Client: Which surface of the target does the binder cover?

Consultant: A patch of strands and adjoining loops, mixing charged and nonpolar side chains, on a nuclear transport factor 2 family protein from Paracoccus. The structures and binding outcomes we discuss all come from computation rather than measurement.

Client: The target sequence is: MQIFLKDSHAYPGCRADLPGDPPAAGTDVVLSFADGIEAPGRLSPTAEGLRLVIASYRTAAGTPIAPKAWLLRRDDAGWKIAARLPDPA

The starting nanobody, numbered straight along its chain, is: QVQLVESGGRLVQTGGSLRLSCAASGDTFSIIYVGWFRQAPGKEREFVAAILRISGITFYADSVAGRFTISRDNAKNTVALQMNSLKPEDTAIYYCAAVVEDSPGGEYAYWGQGTQVTVSS

This is the structural model for those sequences.
């Protein structure tokens, strides 16, 4: 499953495209940033929305990014990152 | 707007237990999760534990895992931190803080004033 972010990094307010229906269980994903960088991730349903864990990756400039967790929610305009969640273990 | 007030901090002996409480008021349905942080003198503030408001999913710093338990009571709009097997290293001011949807920068938007925990040998 591939998830597309509408920017080169993740932050609250960033728009996301999810193809099809959201998964009913935890699912491995490939996260694609707007600049073409890809990162491995995991998408899991919660009562709050979808938890997106983005594993470590390197930016286009080569900067290492540590794993982070985000909450995705749907509004009238589609999916977005609604909040940063506590860091994954 | 959300207001947070901590209570329960006091002096306890090593090996003792203490329960902190965080009371939330105002627009509490906007809260996605509540976290506890602590700051010892001369040190940076560090994450302790967090709990998601609806699902109840919990997160713990490695230094407290197995000793501390975070819980919430949505009927009372409170979050508690049960601290067991306390060590002198747990001495700090403990803060609760809340993340709400659309917080700028993804940061904790609301903070309590803190409650002092002192663990003596």
């Amino acid at each position: 499953m591939q998830i597309f972010l509408k920017d080169s990094h993740a932050y609250p307010g960033c728009r996301a495209d999810l193809p099809g229906d959201p998964p009913a269980a935890g699912t491995d994903v490939v996260l694609s940033f707007a600049d073409g960088i890809e990162a491995p991730g995991r998408l899991s349903p919660t009562a709050e929305g979808l938890r997106l864990v983005i594993a470590s990756y390197r930016t286009a400039a080569g900067t290492p990014i540590a794993p982070k967790a985000w909450l995705l929610r749907r509004d009238d305009a589609g999916w977005k990152i609604a909040a940063r969640l506590p860091d994954p273990a | 707007q959300v207001q947070l007030v901590e209570s329960g901090g006091r002096l306890v002996q090593t090996g003792g237990s203490l329960r902190l409480s965080c009371a939330a008021s105002g627009d509490t349905f906007s809260i996605i999760y509540v976290g506890w942080f602590r700051q010892a003198p001369g040190k940076e503030r560090e994450f302790v534990a967090a709990i998601l408001r609806i699902s109840g999913i919990t997160f713990y710093a490695d230094s407290v895992a197995g000793r501390f338990t975070i819980s919430r009571d949505n009927a009372k709009n409170t979050v508690a931190l049960q601290m067991n097997s306390l060590k002198p290293e747990d001495t700090a001011i403990y803060y609760c803080a809340a993340v709400v949807e659309d917080s700028p920068g993804g940061e904790y938007a609301y903070w309590g004033q803190g409650t002092q925990v002192t663990v003596s040998s």

Take L52N/I54Y in CDR2. Both original residues rest against the target's Glu48, and Ile54 also touches Ala47 and makes a backbone hydrogen bond to Glu48. Is that a help, a hindrance, or neither?

Consultant: A big hindrance, by prediction. No reliable binding pose emerges. This loop may need its aliphatic packing, but I can't separate the two swaps.

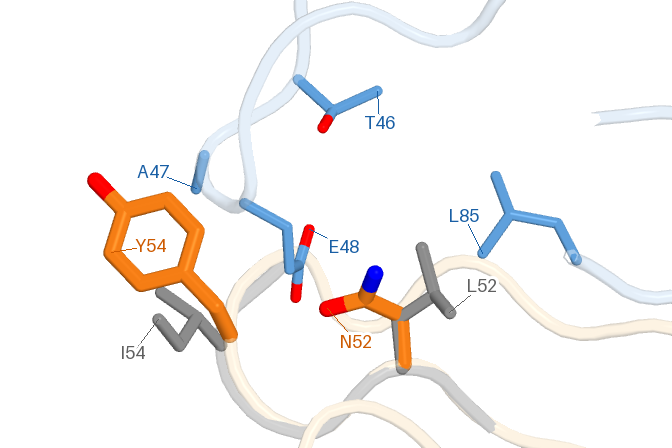
L52N/I54Y is overlaid on the starting pose near target Ala47 and Glu48, with old side chains gray, new ones orange and target residues blue. Dashes in these pictures mark polar contacts in a single prediction; the discussion ignores those that don't recur across predictions.

Client: Leu52 leans on the target's Glu48, and Ser55 hydrogen-bonds to it. If L52M/S55K were built, would it beat the current lead, our starting design?

Consultant: Probably not; it should fall far short, and the model can't place it confidently. Lysine complements glutamate in charge, but may be too long to replace serine's close hydrogen bonding. Methionine could also contribute.

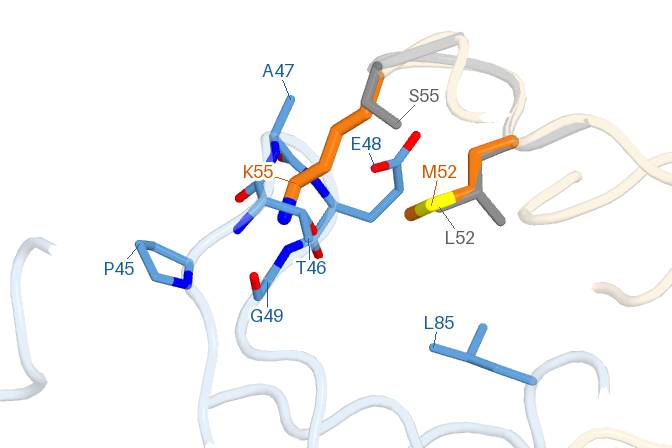
L52M/S55K is overlaid on the starting pose beside target Ala47, Glu48 and Gly49.

Client: Phe59 in CDR2 sits on the target's Pro86, while Gly105 in CDR3 grazes Pro12. With F59L/G105L, which way would binding move?

Consultant: Sharply downward, most likely, with no dependable pose. Losing an aromatic ring against proline or crowding a flexible glycine position could each explain it.

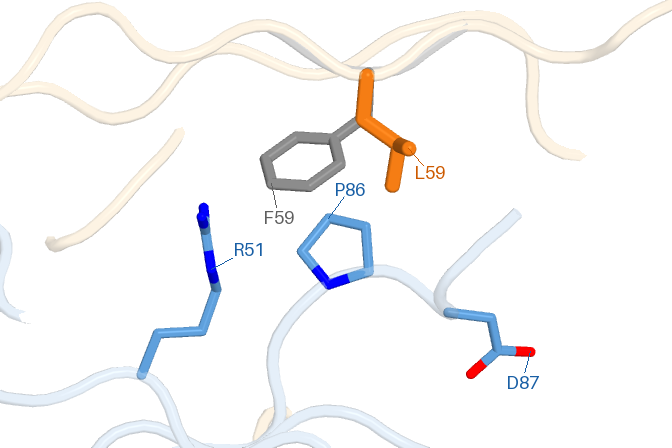
F59L is overlaid on the starting pose near target Arg51 and Pro86.

Client: Ile57 in CDR2 touches the target's Thr46. Asp102 in CDR3 forms a salt bridge with Lys80 and a backbone hydrogen bond with Ala82. Does I57E/D102Y favour or disfavour binding?

Consultant: It favours predicted binding, and this mutant becomes the current lead. Glu57 forms a salt bridge with the target's Arg51. Tyr102 keeps the backbone bond and spreads across Pro12, Gly13, Lys80 and Ala82. The new charge pair and broader packing plausibly outweigh the lost bridge, though the swaps share the credit.

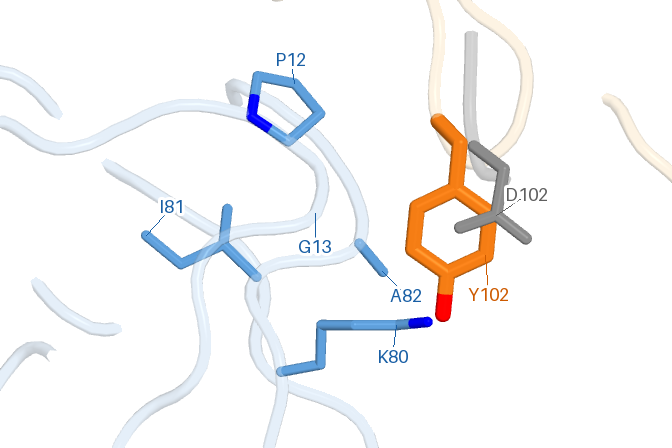
D102Y is shown with target Pro12, Gly13, Lys80 and Ala82.

Client: Ile32 in CDR1 nestles against the target's Leu71 and Ala83, and Leu52 against Glu48. What's the verdict on I32R/L52I?

Consultant: Unfavourable, with much weaker predicted binding and no convincing pose. Arginine brings charge to a nonpolar spot, which seems a poor match, although isoleucine's different branching may matter too.

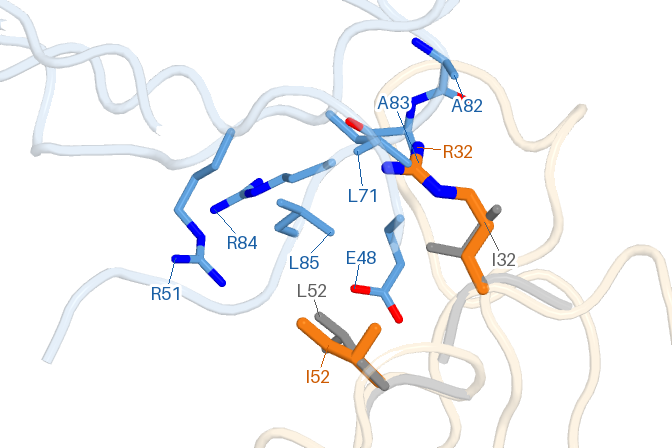
I32R/L52I is overlaid on the lead's pose near target Glu48, Leu71 and Ala83.

Client: Ile54 lies against the target's Ala47 and Glu48. Would I54R alone help, hinder, or do neither?

Consultant: It's predicted to hinder. Arg54 keeps the packing and the backbone bond to Glu48, but brings its positive charge close to the target's Arg73. Repulsion is the likely cost.

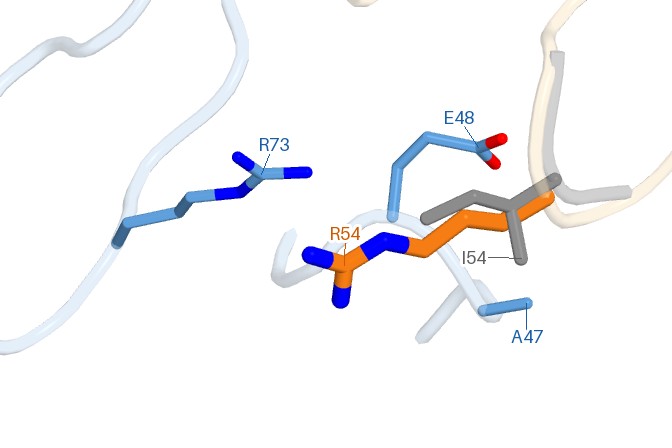
I54R is shown with target Ala47, Glu48 and Arg73.

Client: Ser55 hydrogen-bonds to the target's Glu48, and Tyr102 covers the patch around Pro12 and Lys80. Would S55Y/Y102D outdo the current lead?

Consultant: Probably not; I'd expect it to trail badly, and no trustworthy pose appears. Asp102 allowed a pose in the starting design, so I suspect the bulk of Tyr55, on top of the lost Tyr102 packing.

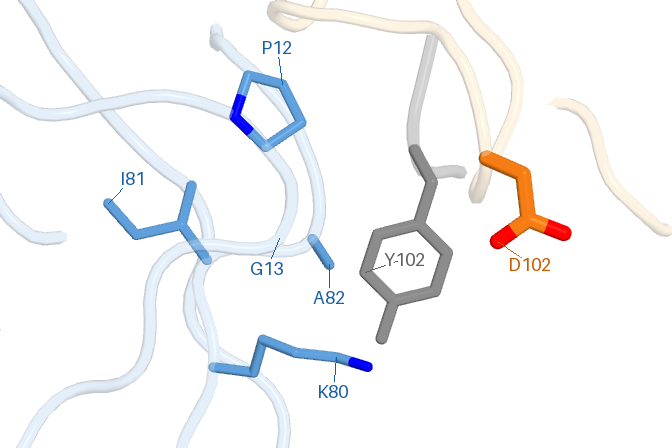
Y102D is overlaid on the lead's pose by target Pro12, Gly13, Lys80 and Ala82.

Client: Phe59 rests on the target's Pro86. Suppose the current lead acquires F59Y: where does binding go?

Consultant: Probably nowhere; it stays about level, so we keep Phe59. Tyrosine preserves the ring against Pro86 and adds a hydrogen bond to Arg51, which brings no evident gain.

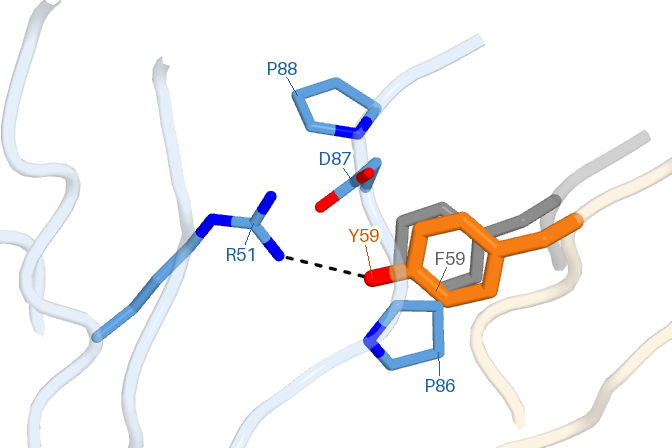
F59Y is shown with target Arg51 and Pro86.

Client: Tyr33 in CDR1 contacts the target's Leu85 and Pro86 and hydrogen-bonds to the Arg84 backbone. Is Y33L good or bad for binding?

Consultant: Very bad, in the prediction. Leu33 only brushes Arg84 and Leu85, and the binder shifts. Its Phe47 reaches Pro86 and its Gly106 bonds to the Arg84 backbone, but Ile32, Ile54 and Glu101 lose their respective packing against Leu71, Ala47 and Ala82. The tyrosine may help seat the whole binder.

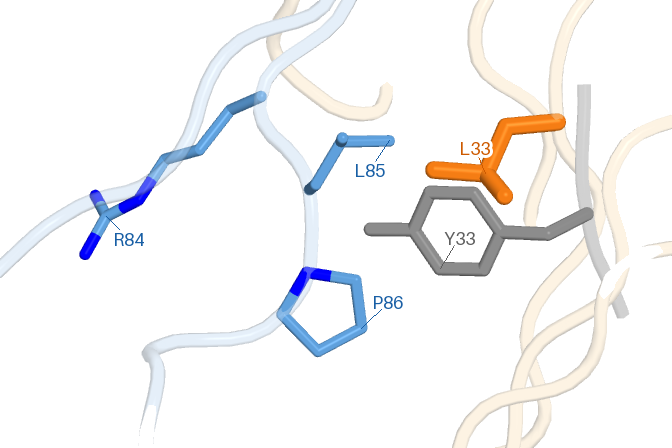
Y33L is shown with target Arg84, Leu85 and Pro86.

Client: And your verdict on Y33D, replacing that same tyrosine along the target's Arg84 to Pro86?

Consultant: Unfavourable: computed binding is far weaker, with no credible pose. Despite the nearby arginine, a short, charged side chain seems unable to replace a ring against leucine and proline.

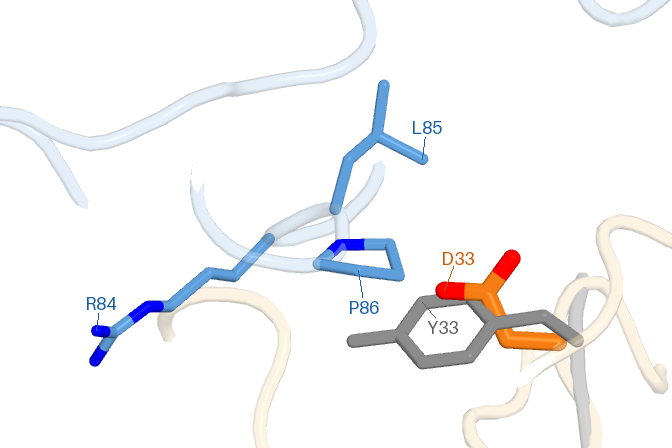
Y33D is overlaid on the lead's pose beside target Arg84, Leu85 and Pro86.

Client: Gly106 in CDR3 only skims the target's Pro12 and Arg84. Is G106N a help, a hindrance, or neither?

Consultant: A predicted help, and it joins the current lead. Asn106 makes no lasting target contact. Elsewhere, the binder's Glu101 trades packing on Ala82 for Arg73, Tyr108 meets Pro12, and Tyr33 loses its bond to the Arg84 backbone. Asparagine may reshape the loop, but the contacts don't clearly explain the gain.

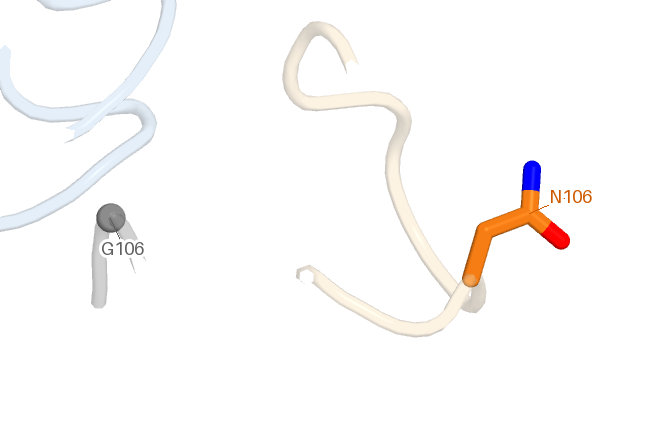
G106N is shown with the previous binder overlaid on the new pose and no target residue near enough to draw.

Client: Ser55 bonds to the target's Glu48, and Phe59 covers Pro86. Would an S55K/F59D mutant beat the current lead?

Consultant: Probably not; it should lag far behind, and the model finds no secure pose. Both swaps offer charges opposite to nearby target residues, but giving up the small hydroxyl and the ring may cost more.

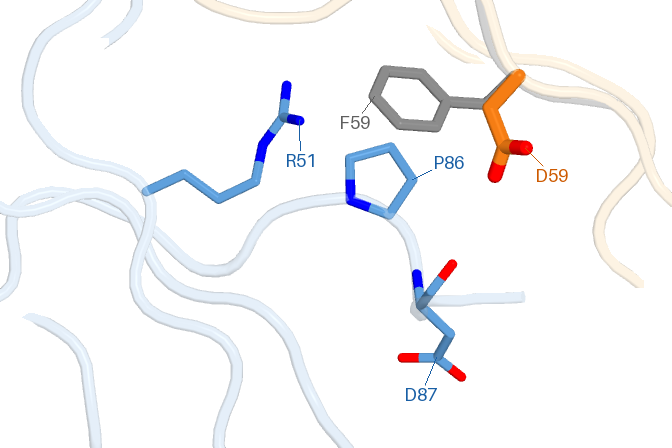
F59D is overlaid on the lead's pose near target Arg51 and Pro86.

Client: Phe59 and Tyr108 sit on target prolines, Pro86 and Pro12 respectively. Which direction would F59H/Y108W take binding?

Consultant: Steeply downward, most likely. His59 still touches Pro86, but Trp108 has no stable contact. The binder's Tyr33 regains its Arg84 backbone bond and Glu107 forms a salt bridge with Arg84, apparently without compensating. Histidine's polarity or tryptophan's size could be responsible.

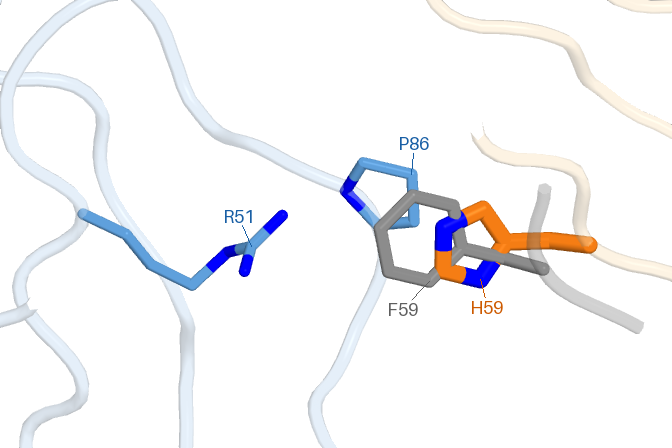
F59H is shown with target Arg51 and Pro86.

Client: Tyr33 now simply packs against the target's Leu85 and Pro86. Does Y33V favour or disfavour binding?

Consultant: It strongly disfavours modelled binding. Val33 reaches only Pro86, and although the binder's Leu52 also meets that proline, Tyr102 and Tyr108 both leave Pro12. With leucine and aspartate also faring badly, position 33 seems to need a large ring.

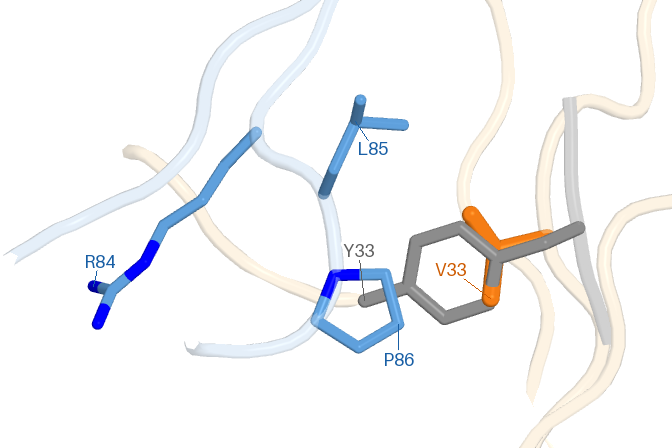
Y33V is shown with target Arg84, Leu85 and Pro86.

Client: Glu57 pairs with the target's Arg51, and Tyr102 spans Pro12, Gly13, Lys80 and Ala82. What's the verdict on E57I/Y102D?

Consultant: Unfavourable, with a large predicted loss. The original contacts with the target's Thr46 and Lys80 return, but the binder's Ile32, Glu101 and Tyr108 lose their respective packing against Ala83, Arg73 and Pro12. That supports Glu57 and Tyr102 as a pair, without telling us which matters more.

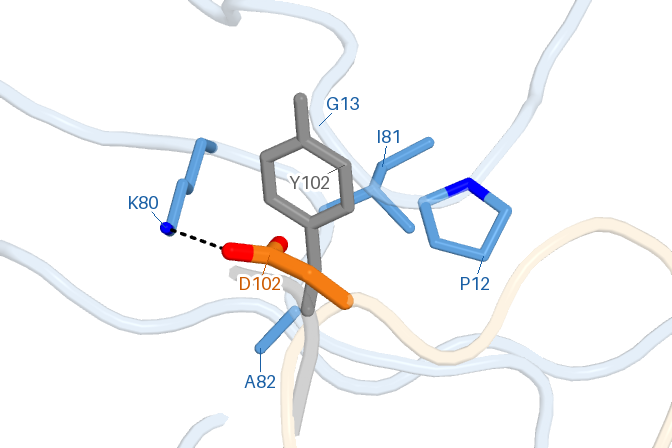
Y102D is shown with target Pro12, Gly13, Lys80 and Ala82.

Client: Ile32 fits against the target's Leu71 and Ala83, and Phe59 against Pro86. Would I32F/F59S help, hinder, or neither?

Consultant: I'd expect it to hinder greatly, and no firm pose is found. Phenylalanine may overfill one site while serine leaves the other bare.

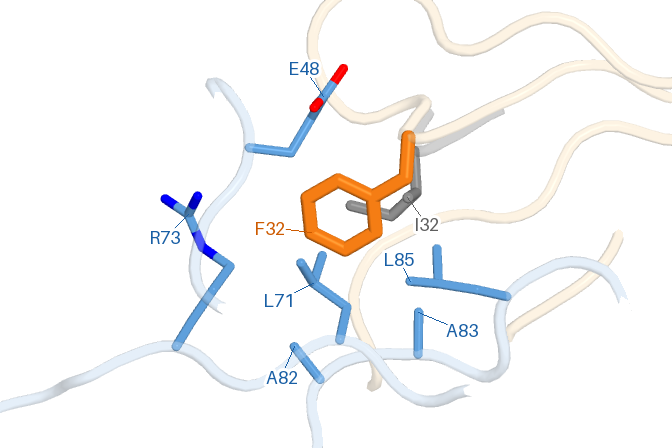
I32F is overlaid on the lead's pose near target Leu71 and Ala83.

Client: Which design comes out best overall?

Consultant: The one carrying I57E/D102Y/G106N. It's predicted to bind far better than the start, with a confidently modelled interface. Its sequence is: QVQLVESGGRLVQTGGSLRLSCAASGDTFSIIYVGWFRQAPGKEREFVAAILRISGETFYADSVAGRFTISRDNAKNTVALQMNSLKPEDTAIYYCAAVVEYSPGNEYAYWGQGTQVTVSS

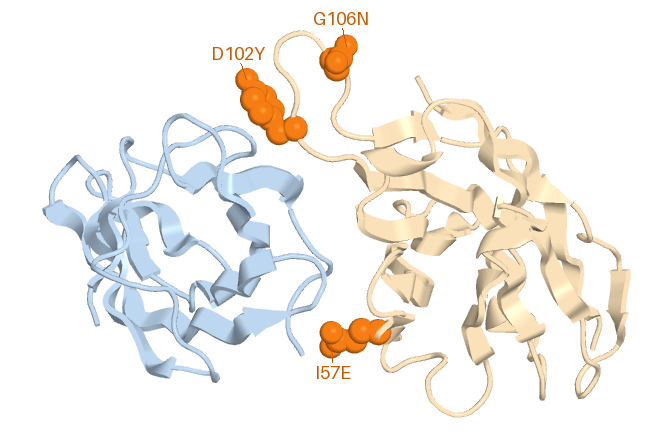
The final complex shows the target in pale blue, the binder in pale orange and the changed side chains as orange spheres.

Client: So what does this target want from a binder?

Consultant: The predictions favour aromatic rings against its prolines: binder Tyr33 and either Phe59 or Tyr59 at Pro86, and Tyr102 and Tyr108 at Pro12. They favour acids facing its arginines, Glu57 at Arg51 and Glu101 at Arg73. Binder Ile32 suits the nonpolar Leu71 and Ala83, while Leu52, Ile54 and a small, hydrogen-bonding Ser55 hold Glu48. Asn106 appears to help indirectly.

The clearest things to avoid are a smaller, nonaromatic residue at binder position 33 and positive charge at 54. The predictions also discourage bulk at 32 or 55 and replacing the six-membered ring at 59, though that evidence comes only from paired swaps.